Mutational analysis of a minibinder against a CheY-like chemotaxis protein

The target was a CheY-like chemotaxis protein from Pseudomonadota, possibly one domain of it.

Target sequence: MTDQNTIGCAMIVDDEPFDQMMYERILKRSGLVDQVIGFQYAAEALDYLARPDRSKVDVIFLDINMPRMNGFEFLEAANRDLGPAFVKVCVVMLTTSIAPEDRARAASYDAVRDFISKPLGKDDVVHVANLLAEVQ

Starting minibinder: AFFRLRRLLRAFRRQRRRLGRRGRRSLFKILMRIMFPQYEQFLERRAARSPSERGGSERDEEEERRRRRRLFTLLRRIFREEFRDLFRRGSA

The two are predicted to dock like this:
Amino acid sequence: MTDQNTIGCAMIVDDEPFDQMMYERILKRSGLVDQVIGFQYAAEALDYLARPDRSKVDVIFLDINMPRMNGFEFLEAANRDLGPAFVKVCVVMLTTSIAPEDRARAASYDAVRDFISKPLGKDDVVHVANLLAEVQ
Amino acid sequence: AFFRLRRLLRAFRRQRRRLGRRGRRSLFKILMRIMFPQYEQFLERRAARSPSERGGSERDEEEERRRRRRLFTLLRRIFREEFRDLFRRGSA
Repeated sequence: MTDQNTIGCAMIVDDEPFDQMMYERILKRSGLVDQVIGFQYAAEALDYLARPDRSKVDVIFLDINMPRMNGFEFLEAANRDLGPAFVKVCVVMLTTSIAPEDRARAASYDAVRDFISKPLGKDDVVHVANLLAEVQ
Repeated sequence: AFFRLRRLLRAFRRQRRRLGRRGRRSLFKILMRIMFPQYEQFLERRAARSPSERGGSERDEEEERRRRRRLFTLLRRIFREEFRDLFRRGSA
């Protein structure tokens, strides 16, 4: 048995209630994630991240196609409003998009460490845990 | 497993028309209790396949991801069409 990397707190930013529910279950049942928090609106996720007394967020699973504020607008706002605090957060795009331009655009943001097509699987959780360990 | 899942879904659809909100919430919980372990088991069984199958593993991996996506999309559609209102947020 090899040691397995883990994730302290994972945030899900995704407007689909079903996706939120399924990914929370997959993450928690993986045995690799201590805490999962979810936001259906990107602005609410930004407000949470701005709170000085918030729990540490180790990884954000971020959807692109969301109403009001999409995933790229979230990244822009987070960089602008949170600055150095946001640069330390590992963002993983988790989206239905397969467009090469979305992948390229996501990669232009320093916080974005990976791009995963929906749906999230256990192998993806293992991959992200390993990625987080390499970054931190 | 996919064929039995479709038959189960048809049976649940027939019953949901007879139920009020609380009954539909209970039915959704039962449906998820039955379906989610089978979904997880399906994914875990495929991912845990022995290394002896590596000769065809890339094609098998792609087929597995395609099946996973189809099942997830089906479940999301059913949730949206039949059960989404049961989990609506409180008043704004």

None of these binders was made or assayed, so every structure and outcome is a prediction.

1. R80Q was predicted to be tolerated. Arg80, in the binder's third helix, had formed a salt bridge with target Glu16, and glutamine replaced this with a hydrogen bond. A neutral polar partner apparently served about as well. The starting design remained the template.

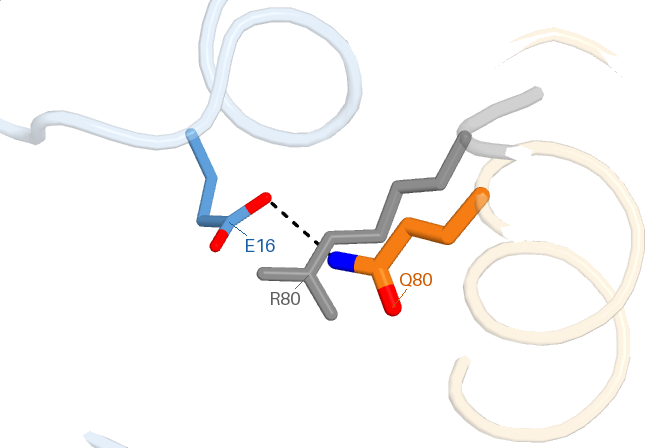
R80Q beside target Glu16, with the old side chain in gray, the new one in orange and target residues in blue. Dashes in these pictures mark polar contacts in a single prediction; only those that persist from model to model count as bonds in the text.

2. E40H+E44S+L75D+F79M was predicted to bind worse and could not be placed reliably on the target. In the template, second-helix Glu40 had paired with target Arg29, while third-helix Leu75 and Phe79 lay against target Phe18. Putting a carboxylate beside that ring was a plausible cause, although this mutant did not isolate it.

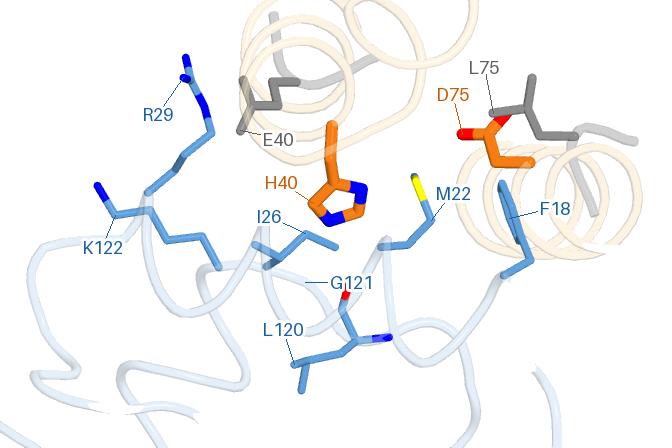
E40H and L75D, overlaid on the template pose, near target Phe18, Arg29 and Lys122.

3. F28L+E44R+R67L+R68L came out behind in the prediction, also with an uncertain binding mode. The binder's Phe28 had rested on target Met21 and its Arg68 on target Pro119, whereas its Glu44 and Arg67 made little or no contact. The shorter leucines may have covered those two sites less well.

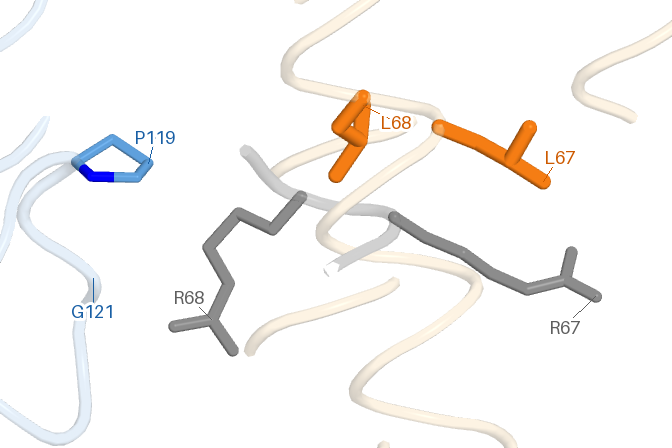
R68L and R67L, overlaid on the template pose, near target Pro119 and Gly121.

4. F36Y+P37D+E40T+R65K was predicted to be advantageous and became the template. In the second helix, Tyr36 kept the phenylalanine's contacts with target Met22, Arg25 and Arg29 and added Ile26. A ring with a polar tip may suit this mixed patch, and removing the binder's Pro37 may have relaxed the helix, but neither was tested alone. The gain came despite the loss of salt bridges from binder Glu40 to target Arg29 and from binder Arg65 to target Asp124.

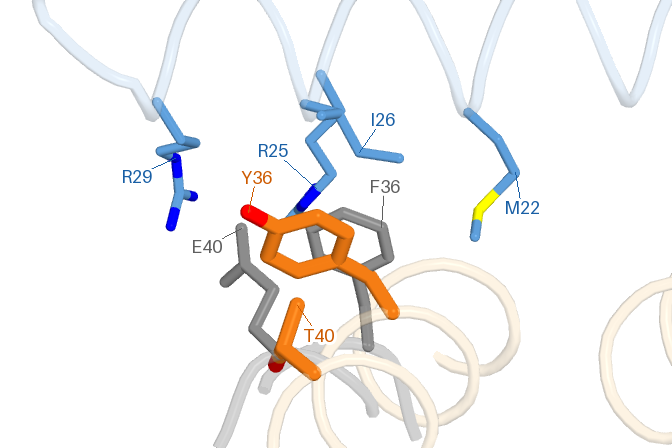
F36Y and E40T with target Met22, Arg25, Ile26 and Arg29.

5. R69N+F72L+L75F+F79Y was far inferior by the score, and no dependable complex emerged. All four mutations altered the contact face of the third helix. Phe72 had sat among target Phe18, Asp19, Met22, Tyr23 and Pro119, a site that leucine might underfill. Larger side chains at binder positions 75 and 79 could also have crowded target Phe18.

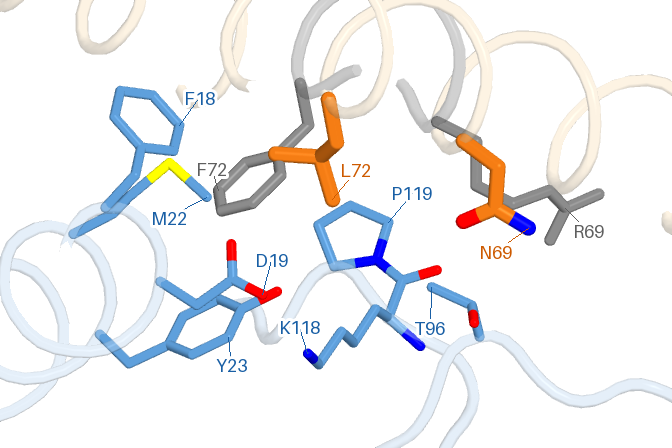
F72L and R69N with target Phe18, Asp19, Met22, Tyr23 and Pro119.

6. F72W was predicted to bind worse, and the template was kept. Tryptophan retained the phenylalanine's neighbors, reached target Ile26 and formed a hydrogen bond with target Asp19, while binder Arg69 lost contact with target Pro119. These mostly richer contacts did not explain the decline.

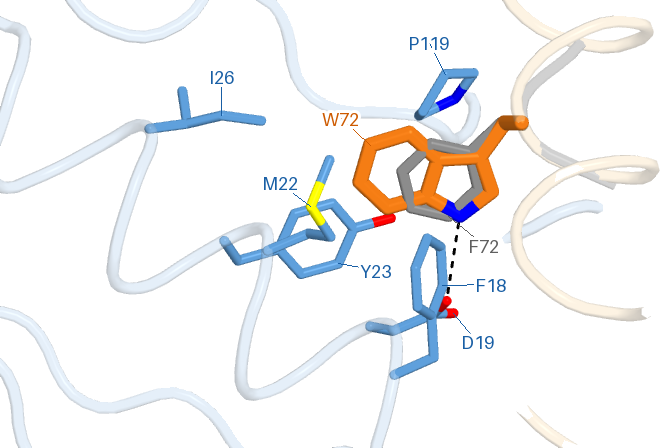
F72W among target Phe18, Asp19, Met22, Tyr23, Ile26 and Pro119.

7. E63A left the prediction essentially unchanged and was not adopted. Neither glutamate nor alanine at this third-helix position touched the target consistently, which probably explained the indifference.

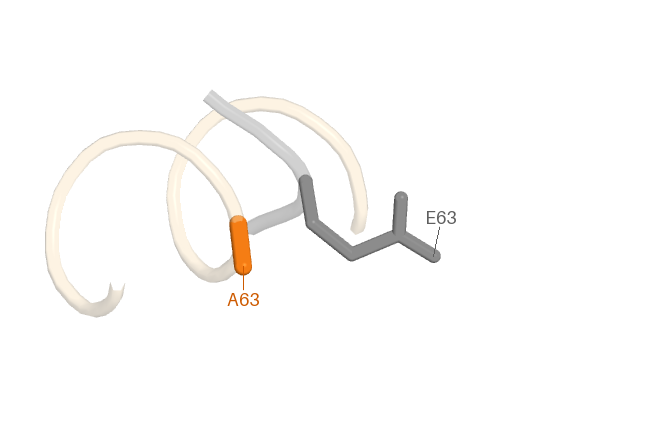
E63A, with no target residue near enough to be shown.

8. R68L was predicted to be damaging. In this template, the binder's Arg68 had formed a salt bridge with target Asp123, whereas leucine only grazed target Pro119. Binder Met35, Tyr39 and Leu43 gained contacts, but Tyr36 lost its contact with target Met22. The reach and charge of arginine seemed to suit this edge of the site better than a short hydrophobic group.

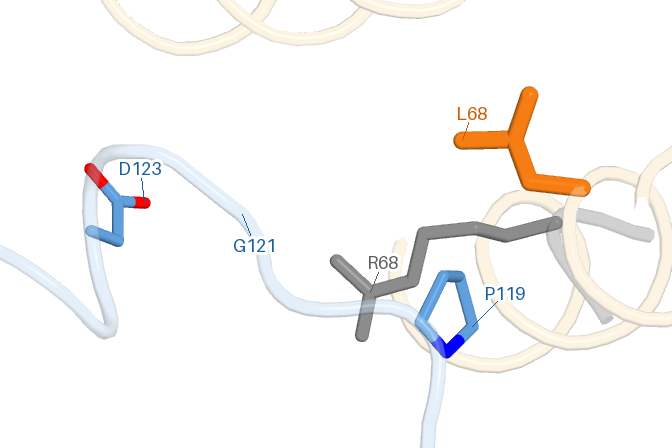
R68L near target Pro119, Gly121 and Asp123.

9. Y36L+F79N+R89L came out far behind in the prediction, with no trustworthy placement. It removed the binder's Tyr36 ring from target Met22, Arg25, Ile26 and Arg29, and its Phe79 ring from target Pro17, Phe18 and Met21. The loop residue Arg89 also gave up a salt bridge to the target's Glu44. Losing aromatic cover on both helices was a likely contributor.

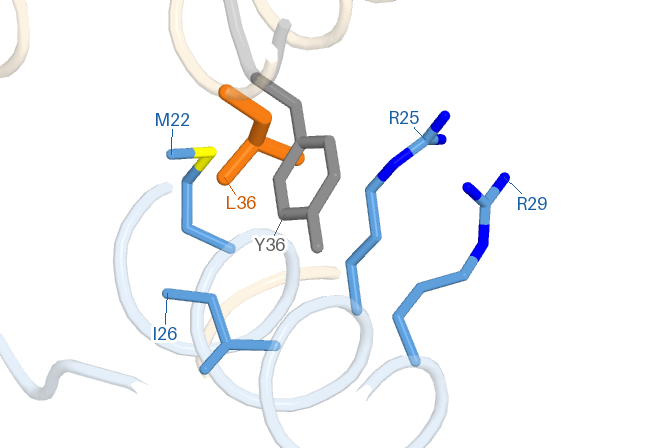
Y36L, overlaid on the template pose, with target Met22, Arg25, Ile26 and Arg29.

10. M35S+R69I+L75I+R76K was predicted to bind much worse, and its position on the target was unresolved. Binder Arg76 had lain against target Glu16 and Phe18 while pairing with Asp19, and binder Leu75 had also touched that phenylalanine. Lysine keeps the charge but lacks the flat guanidinium group, and isoleucine branches closer to the backbone. Either difference may have mattered, as may the removal of Arg69 from target Pro119.

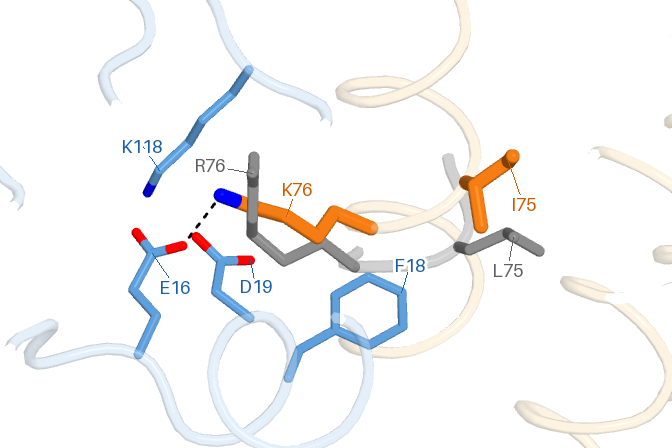
R76K and L75I with target Glu16, Phe18, Asp19 and Lys118.

11. L75D was predicted to be severely damaging, leaving no reliable bound arrangement. Binder Leu75 had packed against target Phe18, and aspartate offered a charge that would be costly to bury there. This single mutation supported a need for nonpolar packing at position 75 and could have accounted for much of the loss in mutant 2.

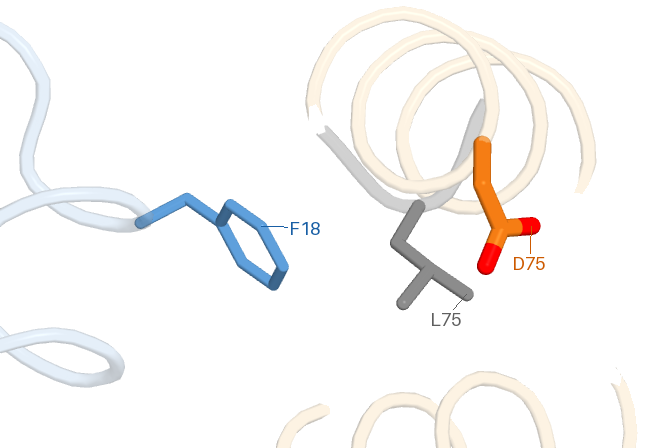
L75D, overlaid on the template pose, beside target Phe18.

12. R33Q+E64F+F72W was far superior by the score and became the template. Binder Arg33 had stood near the like charge of target Arg25, whereas Gln33 formed a hydrogen bond with target Arg29. Trp72 made the same contacts as in mutant 6, and Phe64 made no lasting ones. The binder shifted, bringing its Met35 onto target Phe18, its Thr40 onto target Lys122, and its Tyr39 into a hydrogen bond with the backbone of target Leu120. Because F72W alone had been unfavorable, the benefit depended on one or both accompanying mutations, perhaps through relief of charge repulsion.

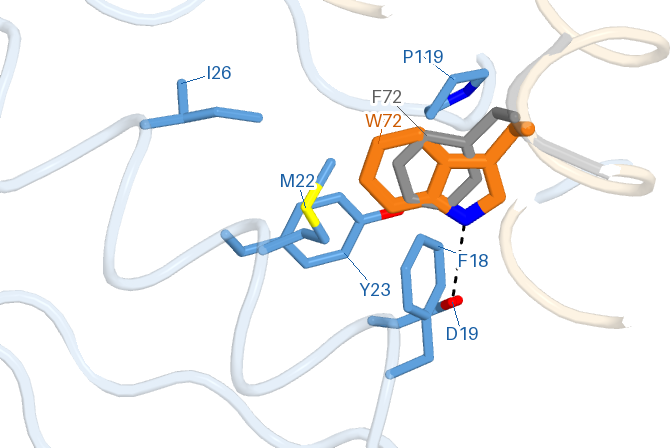
F72W with target Phe18, Asp19, Met22, Tyr23, Ile26 and Pro119.

13. Y39R+K65R+R68S fell far behind the new template in the prediction and had no well-defined binding mode. Second-helix Tyr39 had spanned target Met22, Ile26, Pro119 and Leu120, and arginine was probably a poor match for this nonpolar surface. Shortening binder Arg68, which had rested on target Pro119, may have added to the loss.

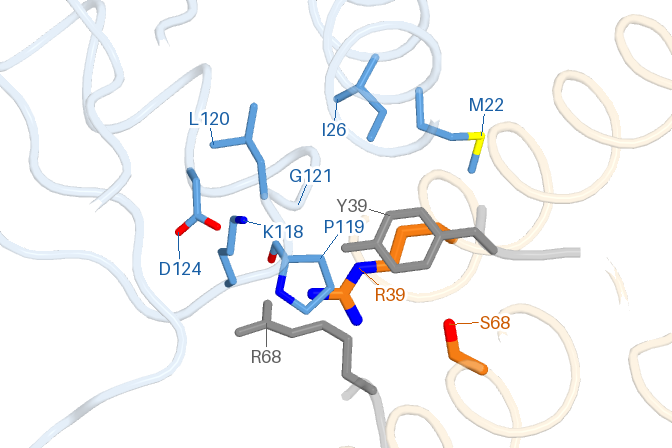
Y39R and R68S, overlaid on the template pose, near target Met22, Ile26, Pro119 and Leu120.

14. K65S+F79L+R88Y was predicted to bind much worse, and the complex was uncertain. Of the binder residues replaced, only Phe79 had made substantial contact, covering target Pro17, Phe18 and Met21. The loss of its ring was therefore the leading suspect, though unproven.

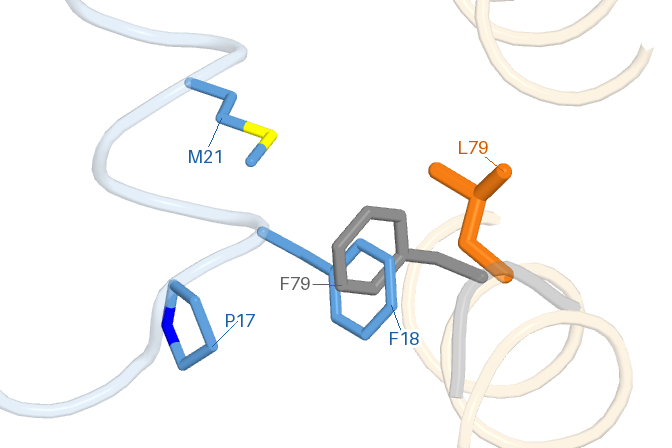
F79L with target Pro17, Phe18 and Met21.

15. F28Y+M32Q+W72F+G90I was markedly inferior by the score and lacked a credible placement. Binder Phe28 and Met32 had both touched target Met21, with Met32 also reaching target Phe18 and Met22, so their more polar replacements may have suited this patch poorly. Phenylalanine at position 72 could not supply the hydrogen bond to target Asp19, but it had served in earlier templates and could not be blamed alone.

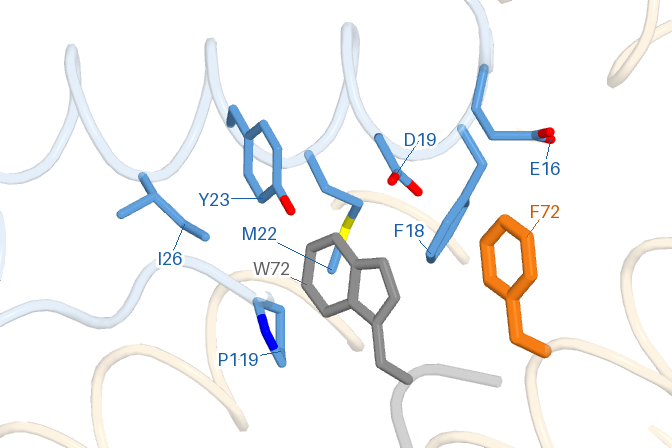
W72F, overlaid on the template pose, with target Phe18, Asp19, Met22, Tyr23, Ile26 and Pro119.

16. M35V+E62A+K65G+F87M was predicted to be strongly damaging. Binder Val35 and Met87 kept their predecessors' contacts and added target Met22 and Phe18, respectively. Elsewhere, binder Thr40 and Glu44 lost target Lys122, and binder Phe79 lost target Pro17. Glycine and valine both tend to weaken helices, which might explain why nearby packing gains did not compensate.

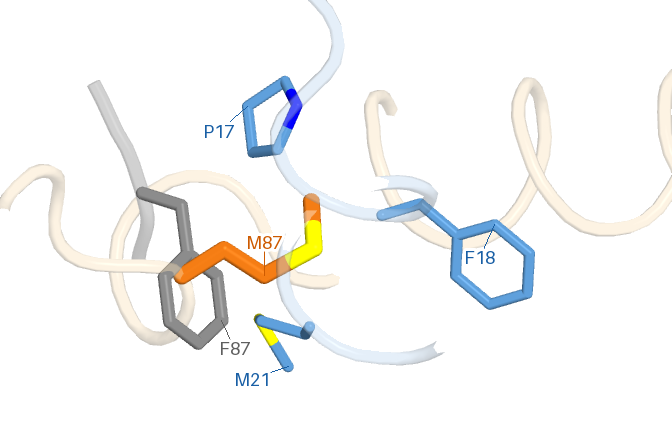
F87M, with the template overlaid on the new pose, near target Pro17, Phe18 and Met21.

17. Q33D+W72L+R89I came out far behind in the prediction, with its placement in doubt. The mutations replaced binder Gln33, the hydrogen-bond partner of target Arg29, and removed the indole from the site around target Met22 and Tyr23. Binder Arg89 had only brushed the target. As in mutant 5, leucine at position 72 may have been too small, though neither mutant isolated it.

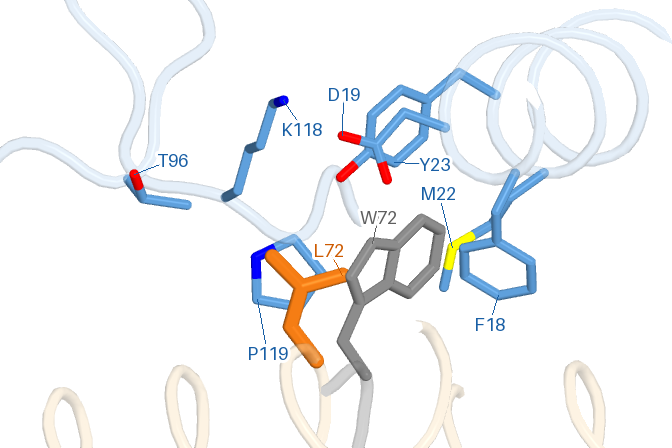
W72L with target Phe18, Asp19, Met22, Tyr23 and Pro119.

18. M32A+Y39F+R89E was predicted to bind far worse. Binder Ala32 kept target Met21 but no longer reached Phe18 or Met22. Binder Phe39 stayed on target Met22 and Pro119 but lost Ile26 and Leu120, including the backbone hydrogen bond, which requires the tyrosine hydroxyl. The contacts of binder Thr40 and Glu44 with target Lys122 also disappeared. Together, these losses suggested a loosened second helix.

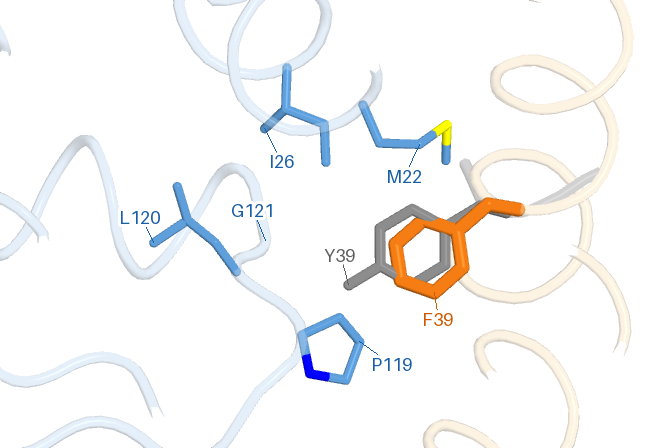
Y39F with target Met22, Ile26, Pro119, Leu120 and Gly121.

19. K29H was predicted to be advantageous and was adopted. Both lysine and histidine at this second-helix position only skimmed target Arg25. Binder Met35 gained target Met22, while binder Met32 lost target Phe18 and binder Phe79 lost target Pro17. These exchanges did not clearly explain the gain, but a mostly neutral histidine may have eased repulsion from the nearby arginine.

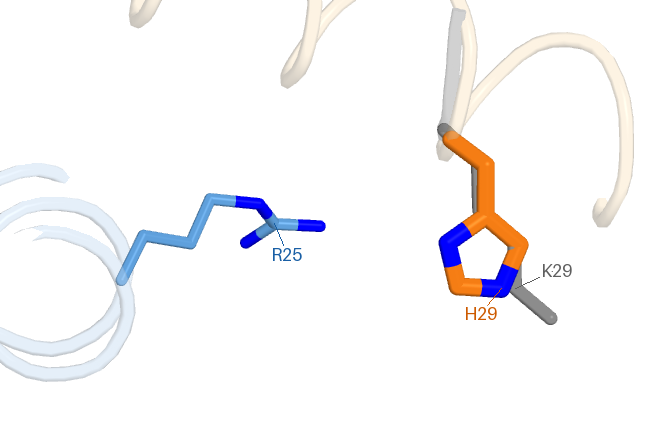
K29H beside target Arg25.

Mutant 19 was the best design overall, carrying K29H+R33Q+F36Y+P37D+E40T+E64F+R65K+F72W. It came out far ahead of the starting design in the prediction, and its interface was modelled with confidence.

Final minibinder: AFFRLRRLLRAFRRQRRRLGRRGRRSLFHILMQIMYDQYTQFLERRAARSPSERGGSERDEEEFKRRRRRLWTLLRRIFREEFRDLFRRGSA

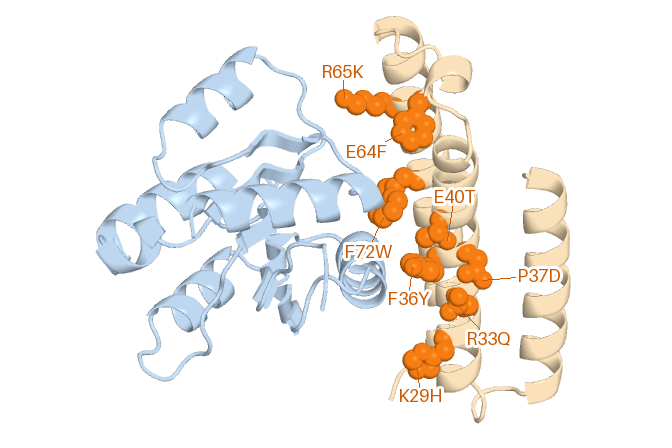
The final complex, with the target in pale blue, the binder in pale orange and the side chains that differ from the start as orange spheres.

Overall, the predictions favored close nonpolar cover of target Phe18, Met21, Met22, Ile26 and Pro119. On the binder's third helix, this meant an aromatic residue at position 72, leucine at 75 and phenylalanine at 79, with tryptophan at 72 favored only alongside R33Q+E64F. On the second helix, it meant Phe28, Met32, Met35 and tyrosines at 36 and 39, the latter bonding to the backbone of target Leu120. Many of these preferences were inferred from combined mutations.

Around this core, the favored designs kept binder Arg68 near target Pro119, Arg76 against target Asp19, Glu44 against target Lys122, and arginine or glutamine at position 80 for target Glu16. Near target Arg25 and Arg29, they carried neutral polar residues at binder positions 29 and 33. The predictions argued most directly against aspartate at position 75 and leucine at 68. More tentatively, they disfavored smaller or more polar replacements in the core, and positive charge facing the target's arginines.